The target is a DUF411 domain-containing protein from bacteria, and the binder is a nanobody; residues in each are numbered sequentially along the chain shown.

Target sequence: MVTVYLASLPSVQAAETVDATLYKNPSCRCCDQYAAYLRQYDYEIKVTETPNLRQFKAEHGVPSRLQSCHTMLLDGYVIEGHVPVGVINKLLDERPEIRGVSLPGMPQGSPGMSGQKREPFVIYAITDDEMSIYATD

Starting binder sequence: QVQLVESGGGLVQAGGSLRLSCAASGSISSIDQMGWYRQAPGKERELVAAILSKSGSTYYADSVKGRFTISRDNAKNTVYLQMNSLKPEDTAVYYCAALDFRLDKTYWGQGTQVTVSS

Structures and outcomes alike are computed, not measured: each effect on binding is a prediction, drawn from how a structure prediction model scores the modelled interface.

The first mutant carries a single mutation in CDR3, phenylalanine 101 to tryptophan. In the incumbent, which is the starting design, Phe101 lies against Arg65, Leu66, Tyr124 and Met131 of the target. Predicted binding is much weaker, and the incumbent stays. The model finds no dependable placement for Trp101, so its contacts cannot be read. Tryptophan keeps the aromatic character but is larger, and the likely problem is that the extra bulk does not fit here.

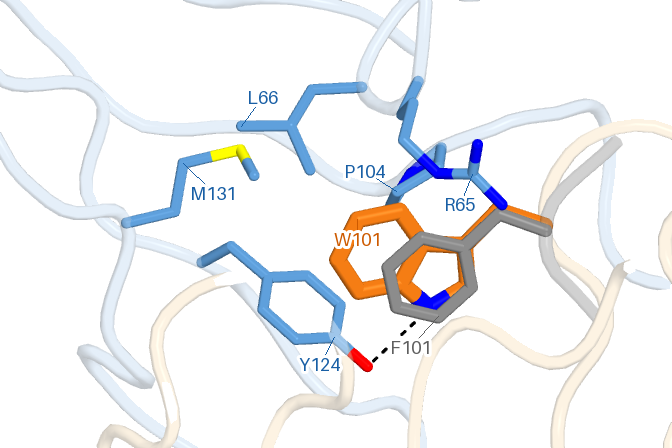
Phenylalanine 101 to tryptophan in the binder, with the old side chain in gray, the new one in orange, and target residues Arg65, Leu66, Pro104, Tyr124 and Met131 in blue. Dashes in these pictures mark polar contacts in a single prediction; some don't hold up in repeat predictions, and the text doesn't count them.

The same CDR3 position changes again in the second mutant, phenylalanine 101 to serine. The residue being replaced is the one that covers Arg65, Leu66, Tyr124 and Met131 of the target. Predicted affinity decreases sharply, and the incumbent is kept. Again no trustworthy pose emerges. Serine is small and polar, so it probably gives up most of the nonpolar contact that phenylalanine supplies.

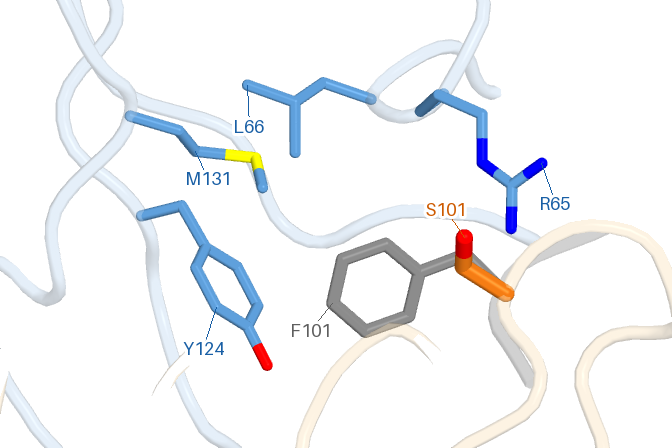
Phenylalanine 101 to serine in the binder, laid onto the earlier design's pose, near target residues Arg65, Leu66, Tyr124 and Met131.

Three mutations come together in the third mutant: serine 30 to valine in CDR1, tyrosine 59 to leucine in CDR2, and phenylalanine 101 to leucine in CDR3. In the incumbent, the backbone of Ser30 hydrogen-bonds to the target's Arg65, Tyr59 rests on the target's Ile133 and Thr136, and Phe101 makes the contacts already described. The mutant is expected to be a far weaker binder, and the incumbent holds. Its pose is too uncertain to show what the new residues touch. Two aromatic rings are lost at once, which may matter, but the blame cannot be divided among the three mutations.

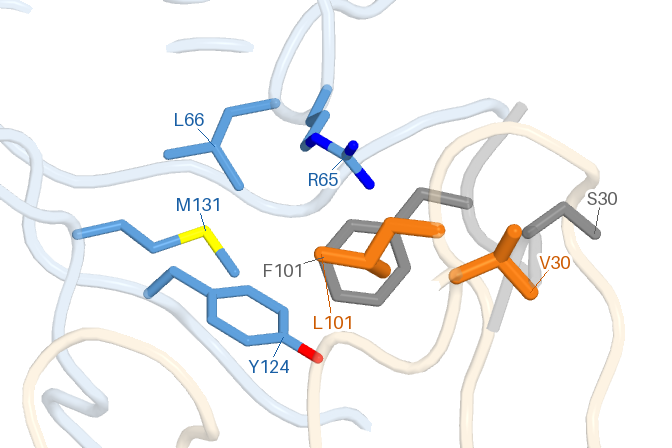
Serine 30 to valine and phenylalanine 101 to leucine in the binder, near target residues Arg65, Leu66, Tyr124 and Met131.

In CDR1, glutamine 33 to tyrosine replaces a side chain that both hydrogen-bonds to the target's Tyr124 and packs against it. This mutation is expected to reduce affinity greatly, so the incumbent is unchanged. Tyr33 has no reliably modelled position. Tyrosine can also form hydrogen bonds, so polarity alone does not account for the drop; its bulky ring may be a poor substitute for the slimmer glutamine.

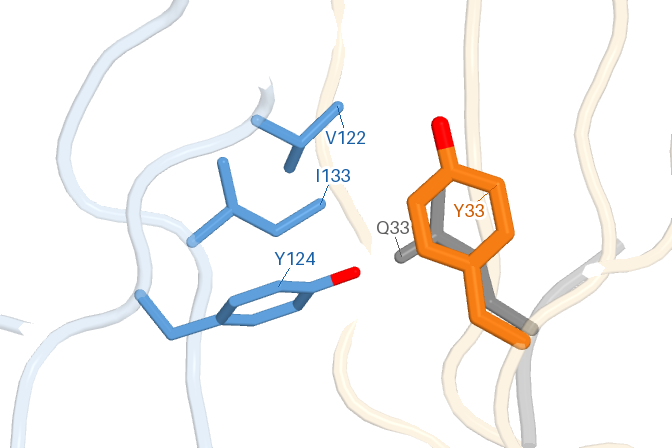
Glutamine 33 to tyrosine in the binder, near target residues Val122, Tyr124 and Ile133.

The next mutant has serine 57 to alanine in CDR2. Ser57 sits at the edge of the interface, only grazing Met131 and Ser132 of the target. Even so, predicted binding is much weaker, and the incumbent remains. The model does not settle on a pose for the alanine version. The mutation removes only a hydroxyl group, and the slight contacts of Ser57 do not explain so large an effect.

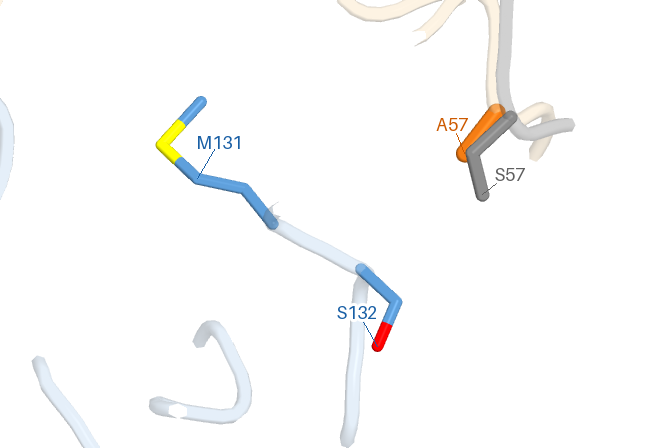
Serine 57 to alanine in the binder, near target residues Met131 and Ser132.

Three CDR2 mutations are then combined: leucine 52 to tryptophan, serine 57 to histidine, and tyrosine 59 to phenylalanine. Leu52 packs against the target's Met131 and Ser132, Ser57 grazes the same pair, and Tyr59 covers Ile133 and Thr136. A large fall in predicted affinity follows, and the incumbent is retained. With no firm pose, the new contacts are unknown. Two of the replacements are considerably bulkier than the originals, so crowding is a reasonable suspicion, though no single mutation can be held responsible.

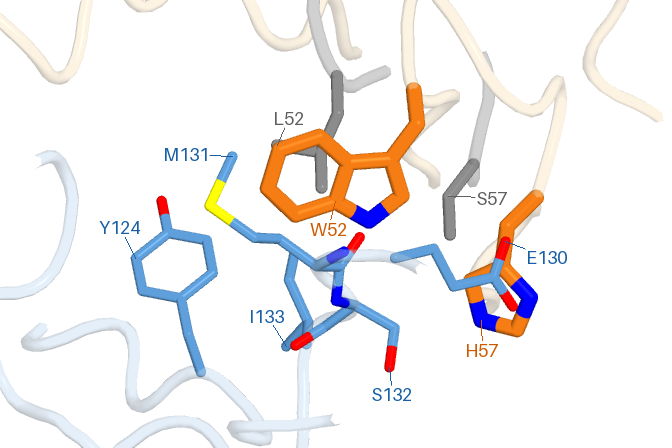
Leucine 52 to tryptophan and serine 57 to histidine in the binder, near target residues Tyr124, Glu130, Met131, Ser132 and Ile133.

Aspartate 32 to tyrosine alters the CDR1 residue that forms a salt bridge with the target's Arg65. The mutant is expected to be a much weaker binder, leaving the incumbent in place. Tyr32 cannot be placed with confidence. Tyrosine carries no negative charge to pair with the arginine, and losing that pairing is the likeliest cause.

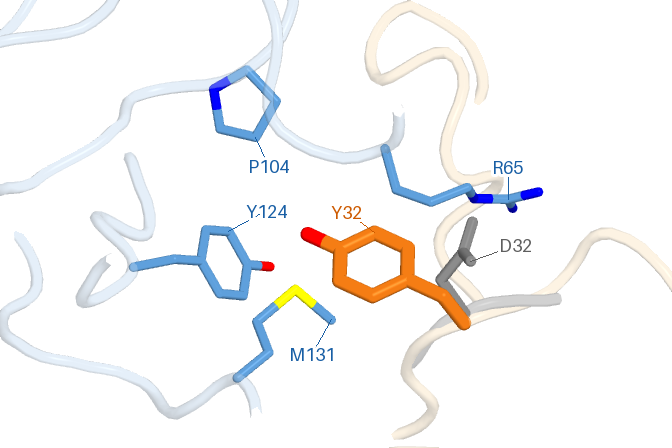
Aspartate 32 to tyrosine in the binder, laid onto the earlier design's pose, near target residues Arg65, Pro104, Tyr124 and Met131.

The same tyrosine appears in another mutant alongside two further mutations: serine 30 to aspartate, also in CDR1, and aspartate 100 to proline in CDR3. In the incumbent, the Ser30 backbone and the Asp32 side chain both engage the target's Arg65, while Asp100 has no steady contact with the target. Predicted affinity is about the same, and the incumbent is kept. The binder now adopts a different pose. Tyr32 packs on Gly61, Arg99, Thr127 and Asp128 of the target and its side chain hydrogen-bonds to the backbone of Gly61; the backbone of Pro100 hydrogen-bonds to the target's Arg99; Asp30 has no steady contact. These new contacts may make up for the lost salt bridge, but they belong to another arrangement and say little about the original one.

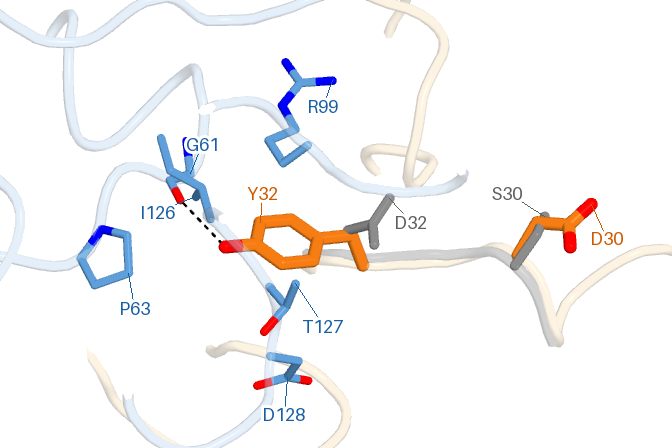
Serine 30 to aspartate and aspartate 32 to tyrosine, with the old binder laid onto the new pose, near target residues Gly61, Pro63, Arg99, Ile126, Thr127 and Asp128.

Tyrosine 59 to threonine tests one CDR2 position alone. The tyrosine packs against Ile133 and Thr136 of the target. The mutation is expected to reduce affinity substantially, and the incumbent survives. No credible pose shows where Thr59 goes. Threonine is smaller and has no aromatic ring, so it probably leaves much of this surface uncovered.

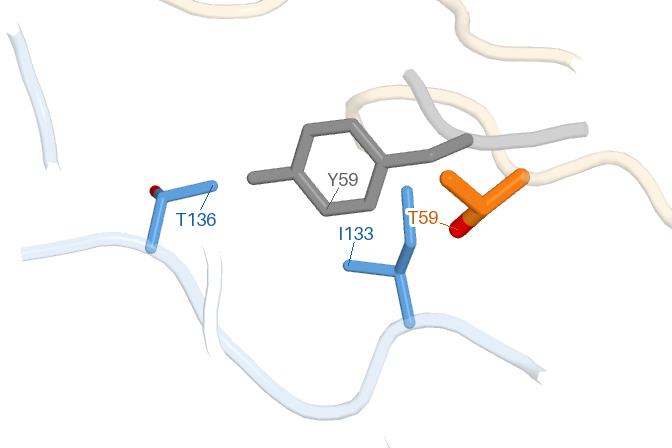
Tyrosine 59 to threonine in the binder, near target residues Ile133 and Thr136.

Back in CDR1, aspartate 32 to serine again replaces the salt-bridge partner of the target's Arg65. Predicted binding is far weaker, so the incumbent stands. The model gives Ser32 no secure position. Serine is small and polar but uncharged, and its result agrees with that of tyrosine alone: in this pose, the negative charge appears to be what matters.

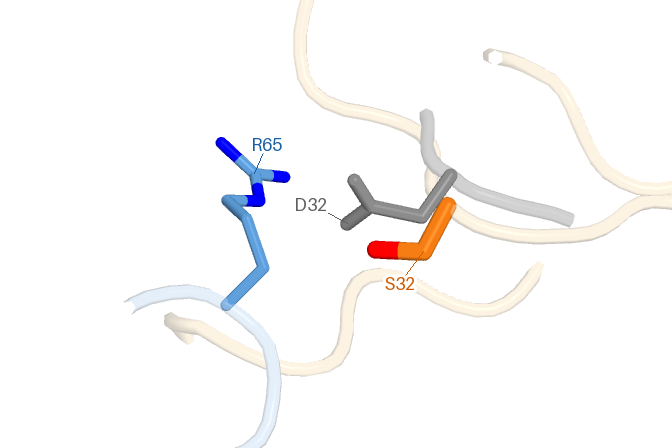
Aspartate 32 to serine in the binder, laid onto the earlier design's pose, near target residue Arg65.

Another triple mutant joins aspartate 32 to tyrosine in CDR1, serine 57 to threonine in CDR2, and phenylalanine 101 to leucine in CDR3. The residues replaced are the salt-bridge partner of Arg65, the serine grazing Met131 and Ser132, and the phenylalanine packed on Arg65, Leu66, Tyr124 and Met131, all on the target. Predicted affinity drops steeply, and the incumbent is not displaced. Its pose is unresolved. Loss of the charge at position 32 could be enough, since that mutation alone has a similarly large effect; the contributions of Thr57 and Leu101 remain hidden.

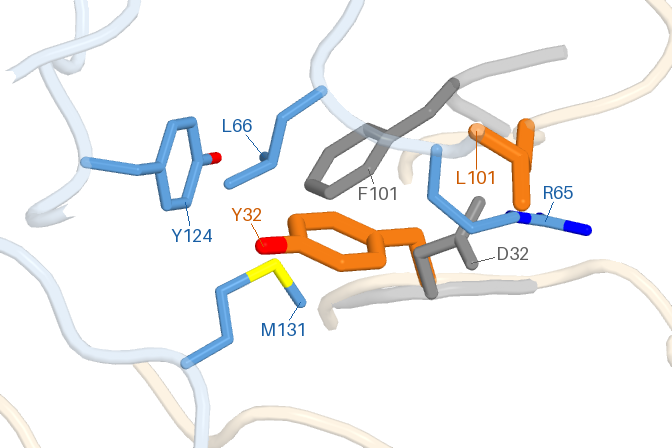
Aspartate 32 to tyrosine and phenylalanine 101 to leucine in the binder, laid onto the earlier design's pose, near target residues Arg65, Leu66, Tyr124 and Met131.

Leucine 52 to valine and tyrosine 59 to phenylalanine, both in CDR2, are next combined with phenylalanine 101 to serine in CDR3. Leu52 contacts Met131 and Ser132 of the target, Tyr59 contacts Ile133 and Thr136, and Phe101 spans Arg65, Leu66, Tyr124 and Met131. The result is expected to be a far weaker binder, and the incumbent continues. The new side chains have no well-supported placement. Serine 101 is damaging by itself, so this mutant leaves open what Val52 and Phe59 do.

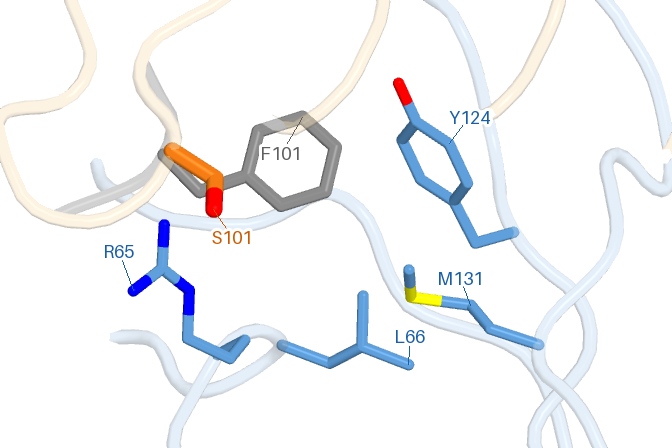
Phenylalanine 101 to serine in the binder, from the mutant that also changes positions 52 and 59, laid onto the earlier design's pose, near target residues Arg65, Leu66, Tyr124 and Met131.

A further triple mutant has glutamine 33 to arginine in CDR1, leucine 52 to phenylalanine in CDR2, and aspartate 104 to glycine in CDR3. Gln33 hydrogen-bonds to and packs on the target's Tyr124, Leu52 packs on Met131 and Ser132, and Asp104 makes only a marginal contact with Met106. Predicted binding is much weaker; the incumbent is untouched. There is no pose clear enough to interpret. Arginine 33 puts a long, charged side chain where a neutral one fitted, a possible cause, but the three effects cannot be separated here.

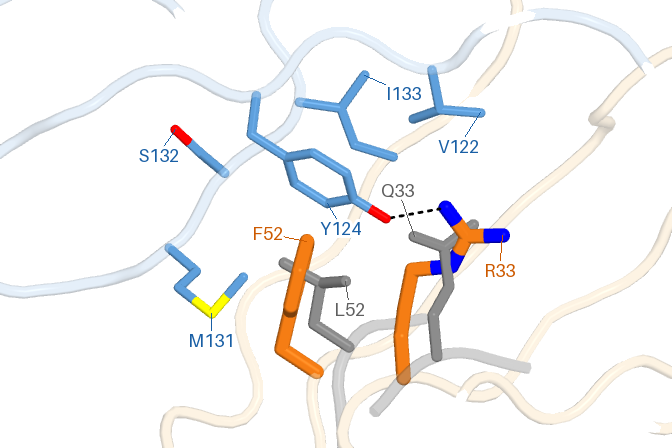
Glutamine 33 to arginine and leucine 52 to phenylalanine in the binder, near target residues Val122, Tyr124, Met131, Ser132 and Ile133.

Leucine 52 to phenylalanine is then made alone, replacing the CDR2 side chain that packs on the target's Met131 and Ser132. Predicted binding is stronger, and this mutant becomes the incumbent, carrying Phe52 forward. Phe52 keeps both contacts and adds Tyr124 and Ile133. Ser57 gains a hydrogen bond to the target's Glu130, while the Ser30 backbone loses its bond to Arg65. The larger aromatic side chain probably helps by covering more of the nonpolar surface. The weakness of the preceding triple mutant therefore seems to come from Arg33, Gly104 or the combination.

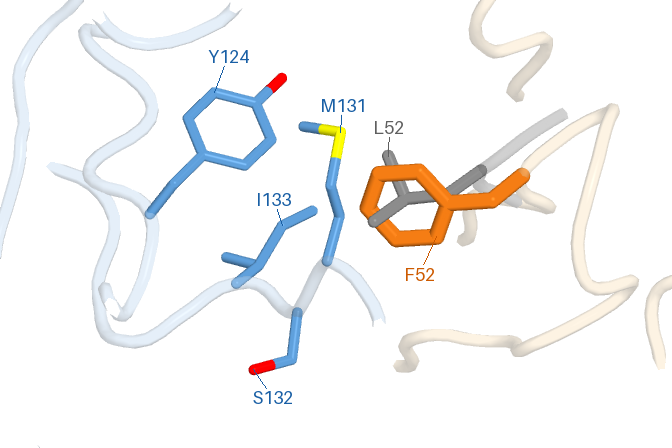
Leucine 52 to phenylalanine in the binder, near target residues Tyr124, Met131, Ser132 and Ile133.

On this new background, three CDR2 mutations are made together: phenylalanine 52 to methionine, serine 55 to histidine, and tyrosine 59 to serine. Phe52 covers Tyr124, Met131, Ser132 and Ile133 of the target, Ser55 packs on Glu130, and Tyr59 packs on Ile133 and Thr136. Predicted affinity decreases by a large margin, and the incumbent with Phe52 is kept. No convincing pose is available. Removing two aromatic rings from neighboring contacts is a plausible cause, but the share of each mutation is unknown.

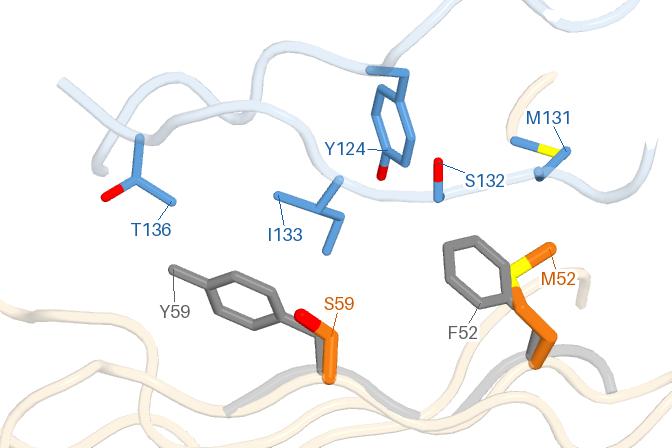
Phenylalanine 52 to methionine and tyrosine 59 to serine in the binder, laid onto the earlier design's pose, near target residues Tyr124, Met131, Ser132, Ile133 and Thr136.

Serine 53 to threonine changes a CDR2 residue that has no steady contact with the target. Predicted affinity is essentially unchanged, and the incumbent stays. Thr53 makes no steady contact either, which fits the flat result: the added methyl group has nothing on the target to meet.

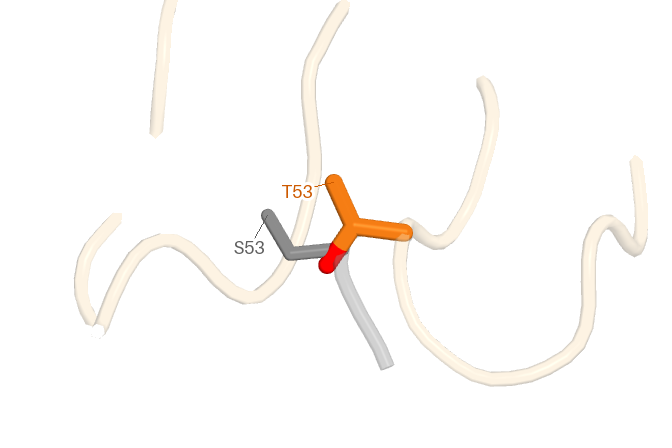
Serine 53 to threonine in the binder, at a position with no target residue close enough to be drawn.

Three CDR3 mutations follow: phenylalanine 101 to leucine, arginine 102 to alanine, and aspartate 104 to phenylalanine. Phe101 packs on Arg65, Leu66, Tyr124 and Met131 of the target; Arg102 sits close to Arg65, positive charge near positive charge; Asp104 has no steady contact. The mutant is expected to be a far stronger binder and becomes the incumbent, with all three mutations carried forward. Leu101 packs on Arg65, Pro104, Tyr124 and Met131, Ala102 lightly meets Arg65, and Phe104 packs on Pro104 and Gly105. In addition, the binder's Arg45 packs on Pro120 and its Thr106 hydrogen-bonds to Glu119, though Leu47 loses Val122. Relief of charge repulsion and new aromatic packing are both likely contributors, but the gain belongs to the set.

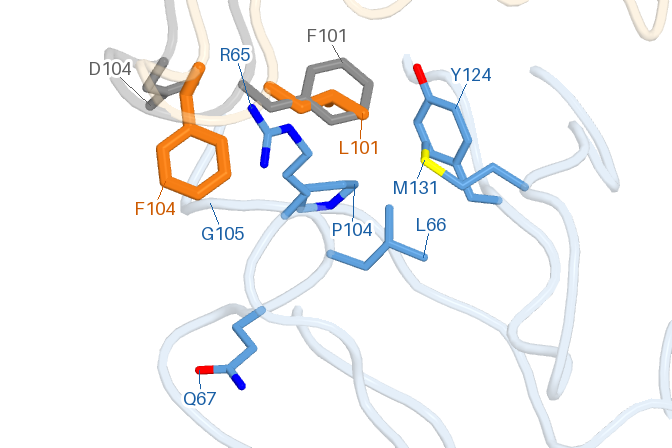
Phenylalanine 101 to leucine and aspartate 104 to phenylalanine in the binder, near target residues Arg65, Leu66, Gln67, Pro104, Gly105, Tyr124 and Met131.

Leucine 99 to arginine changes the CDR3 residue that just reaches the target's Tyr124. This mutation is expected to enhance affinity, and the mutant replaces the incumbent. Arg99 packs on Val122 and hydrogen-bonds to Tyr124, while Leu101 loses its contact with Pro104. The longer, polar side chain probably gains more at Tyr124 and Val122 than the loop gives up at Pro104.

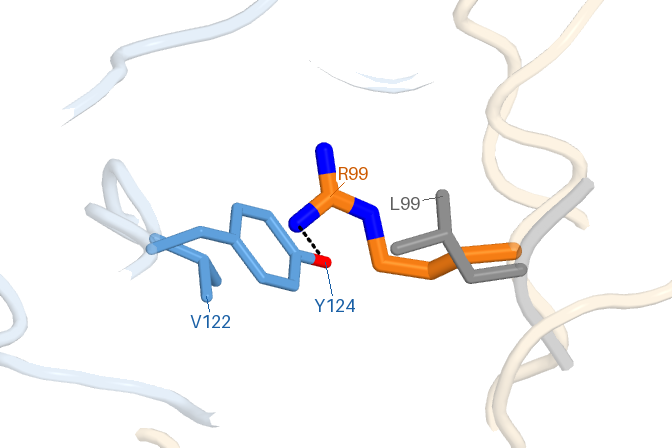
Leucine 99 to arginine in the binder, near target residues Val122 and Tyr124.

This mutant is the best design overall, with predicted binding far stronger than that of the starting design. It carries Phe52, Arg99, Leu101, Ala102 and Phe104.

Final binder sequence: QVQLVESGGGLVQAGGSLRLSCAASGSISSIDQMGWYRQAPGKERELVAAIFSKSGSTYYADSVKGRFTISRDNAKNTVYLQMNSLKPEDTAVYYCAARDLALFKTYWGQGTQVTVSS

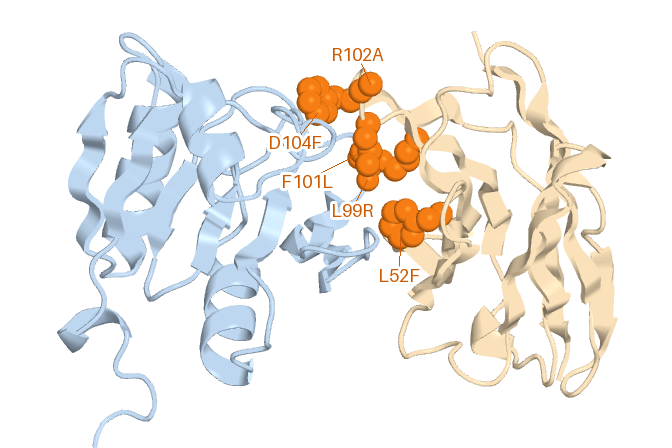
The whole final complex, with the target in pale blue, the binder in pale orange, and the side chains that differ from the starting design shown as orange spheres.

Taken together, the predictions favor a binder that combines one well-placed negative charge with broad nonpolar and aromatic cover. In CDR1, position 32 calls for an acid to pair with the target's Arg65; uncharged replacements do badly unless the whole pose shifts. Position 33 favors glutamine, which bonds to and packs on Tyr124. Tyrosine fails there, and arginine appears only in a mutant that fails.

In CDR2, phenylalanine suits position 52, where it covers Tyr124, Met131, Ser132 and Ile133. Tryptophan, valine and methionine occur there only in weaker combinations, so their own effects are unsettled. Tyr59 is best kept against Ile133 and Thr136: threonine is clearly worse, while phenylalanine, leucine and serine are untested alone. Ser57 is also worth keeping, though its importance is only partly explained by the bond to Glu130 that appears once Phe52 is present. Position 53 tolerates threonine without benefit.

In CDR3, arginine at 99 serves Val122 and Tyr124. Position 101 needs a nonpolar side chain of moderate size; tryptophan and serine both fail in the starting background. Leucine succeeds there only together with Ala102 and Phe104, so those three are best treated as a unit. Within it, an aromatic residue at 104 meets Pro104 and Gly105, and a small neutral one at 102 avoids crowding Arg65 with positive charge. The main things to avoid are losing the acid at 32, placing positive charge beside Arg65, and trimming the side chains that cover the nonpolar surface.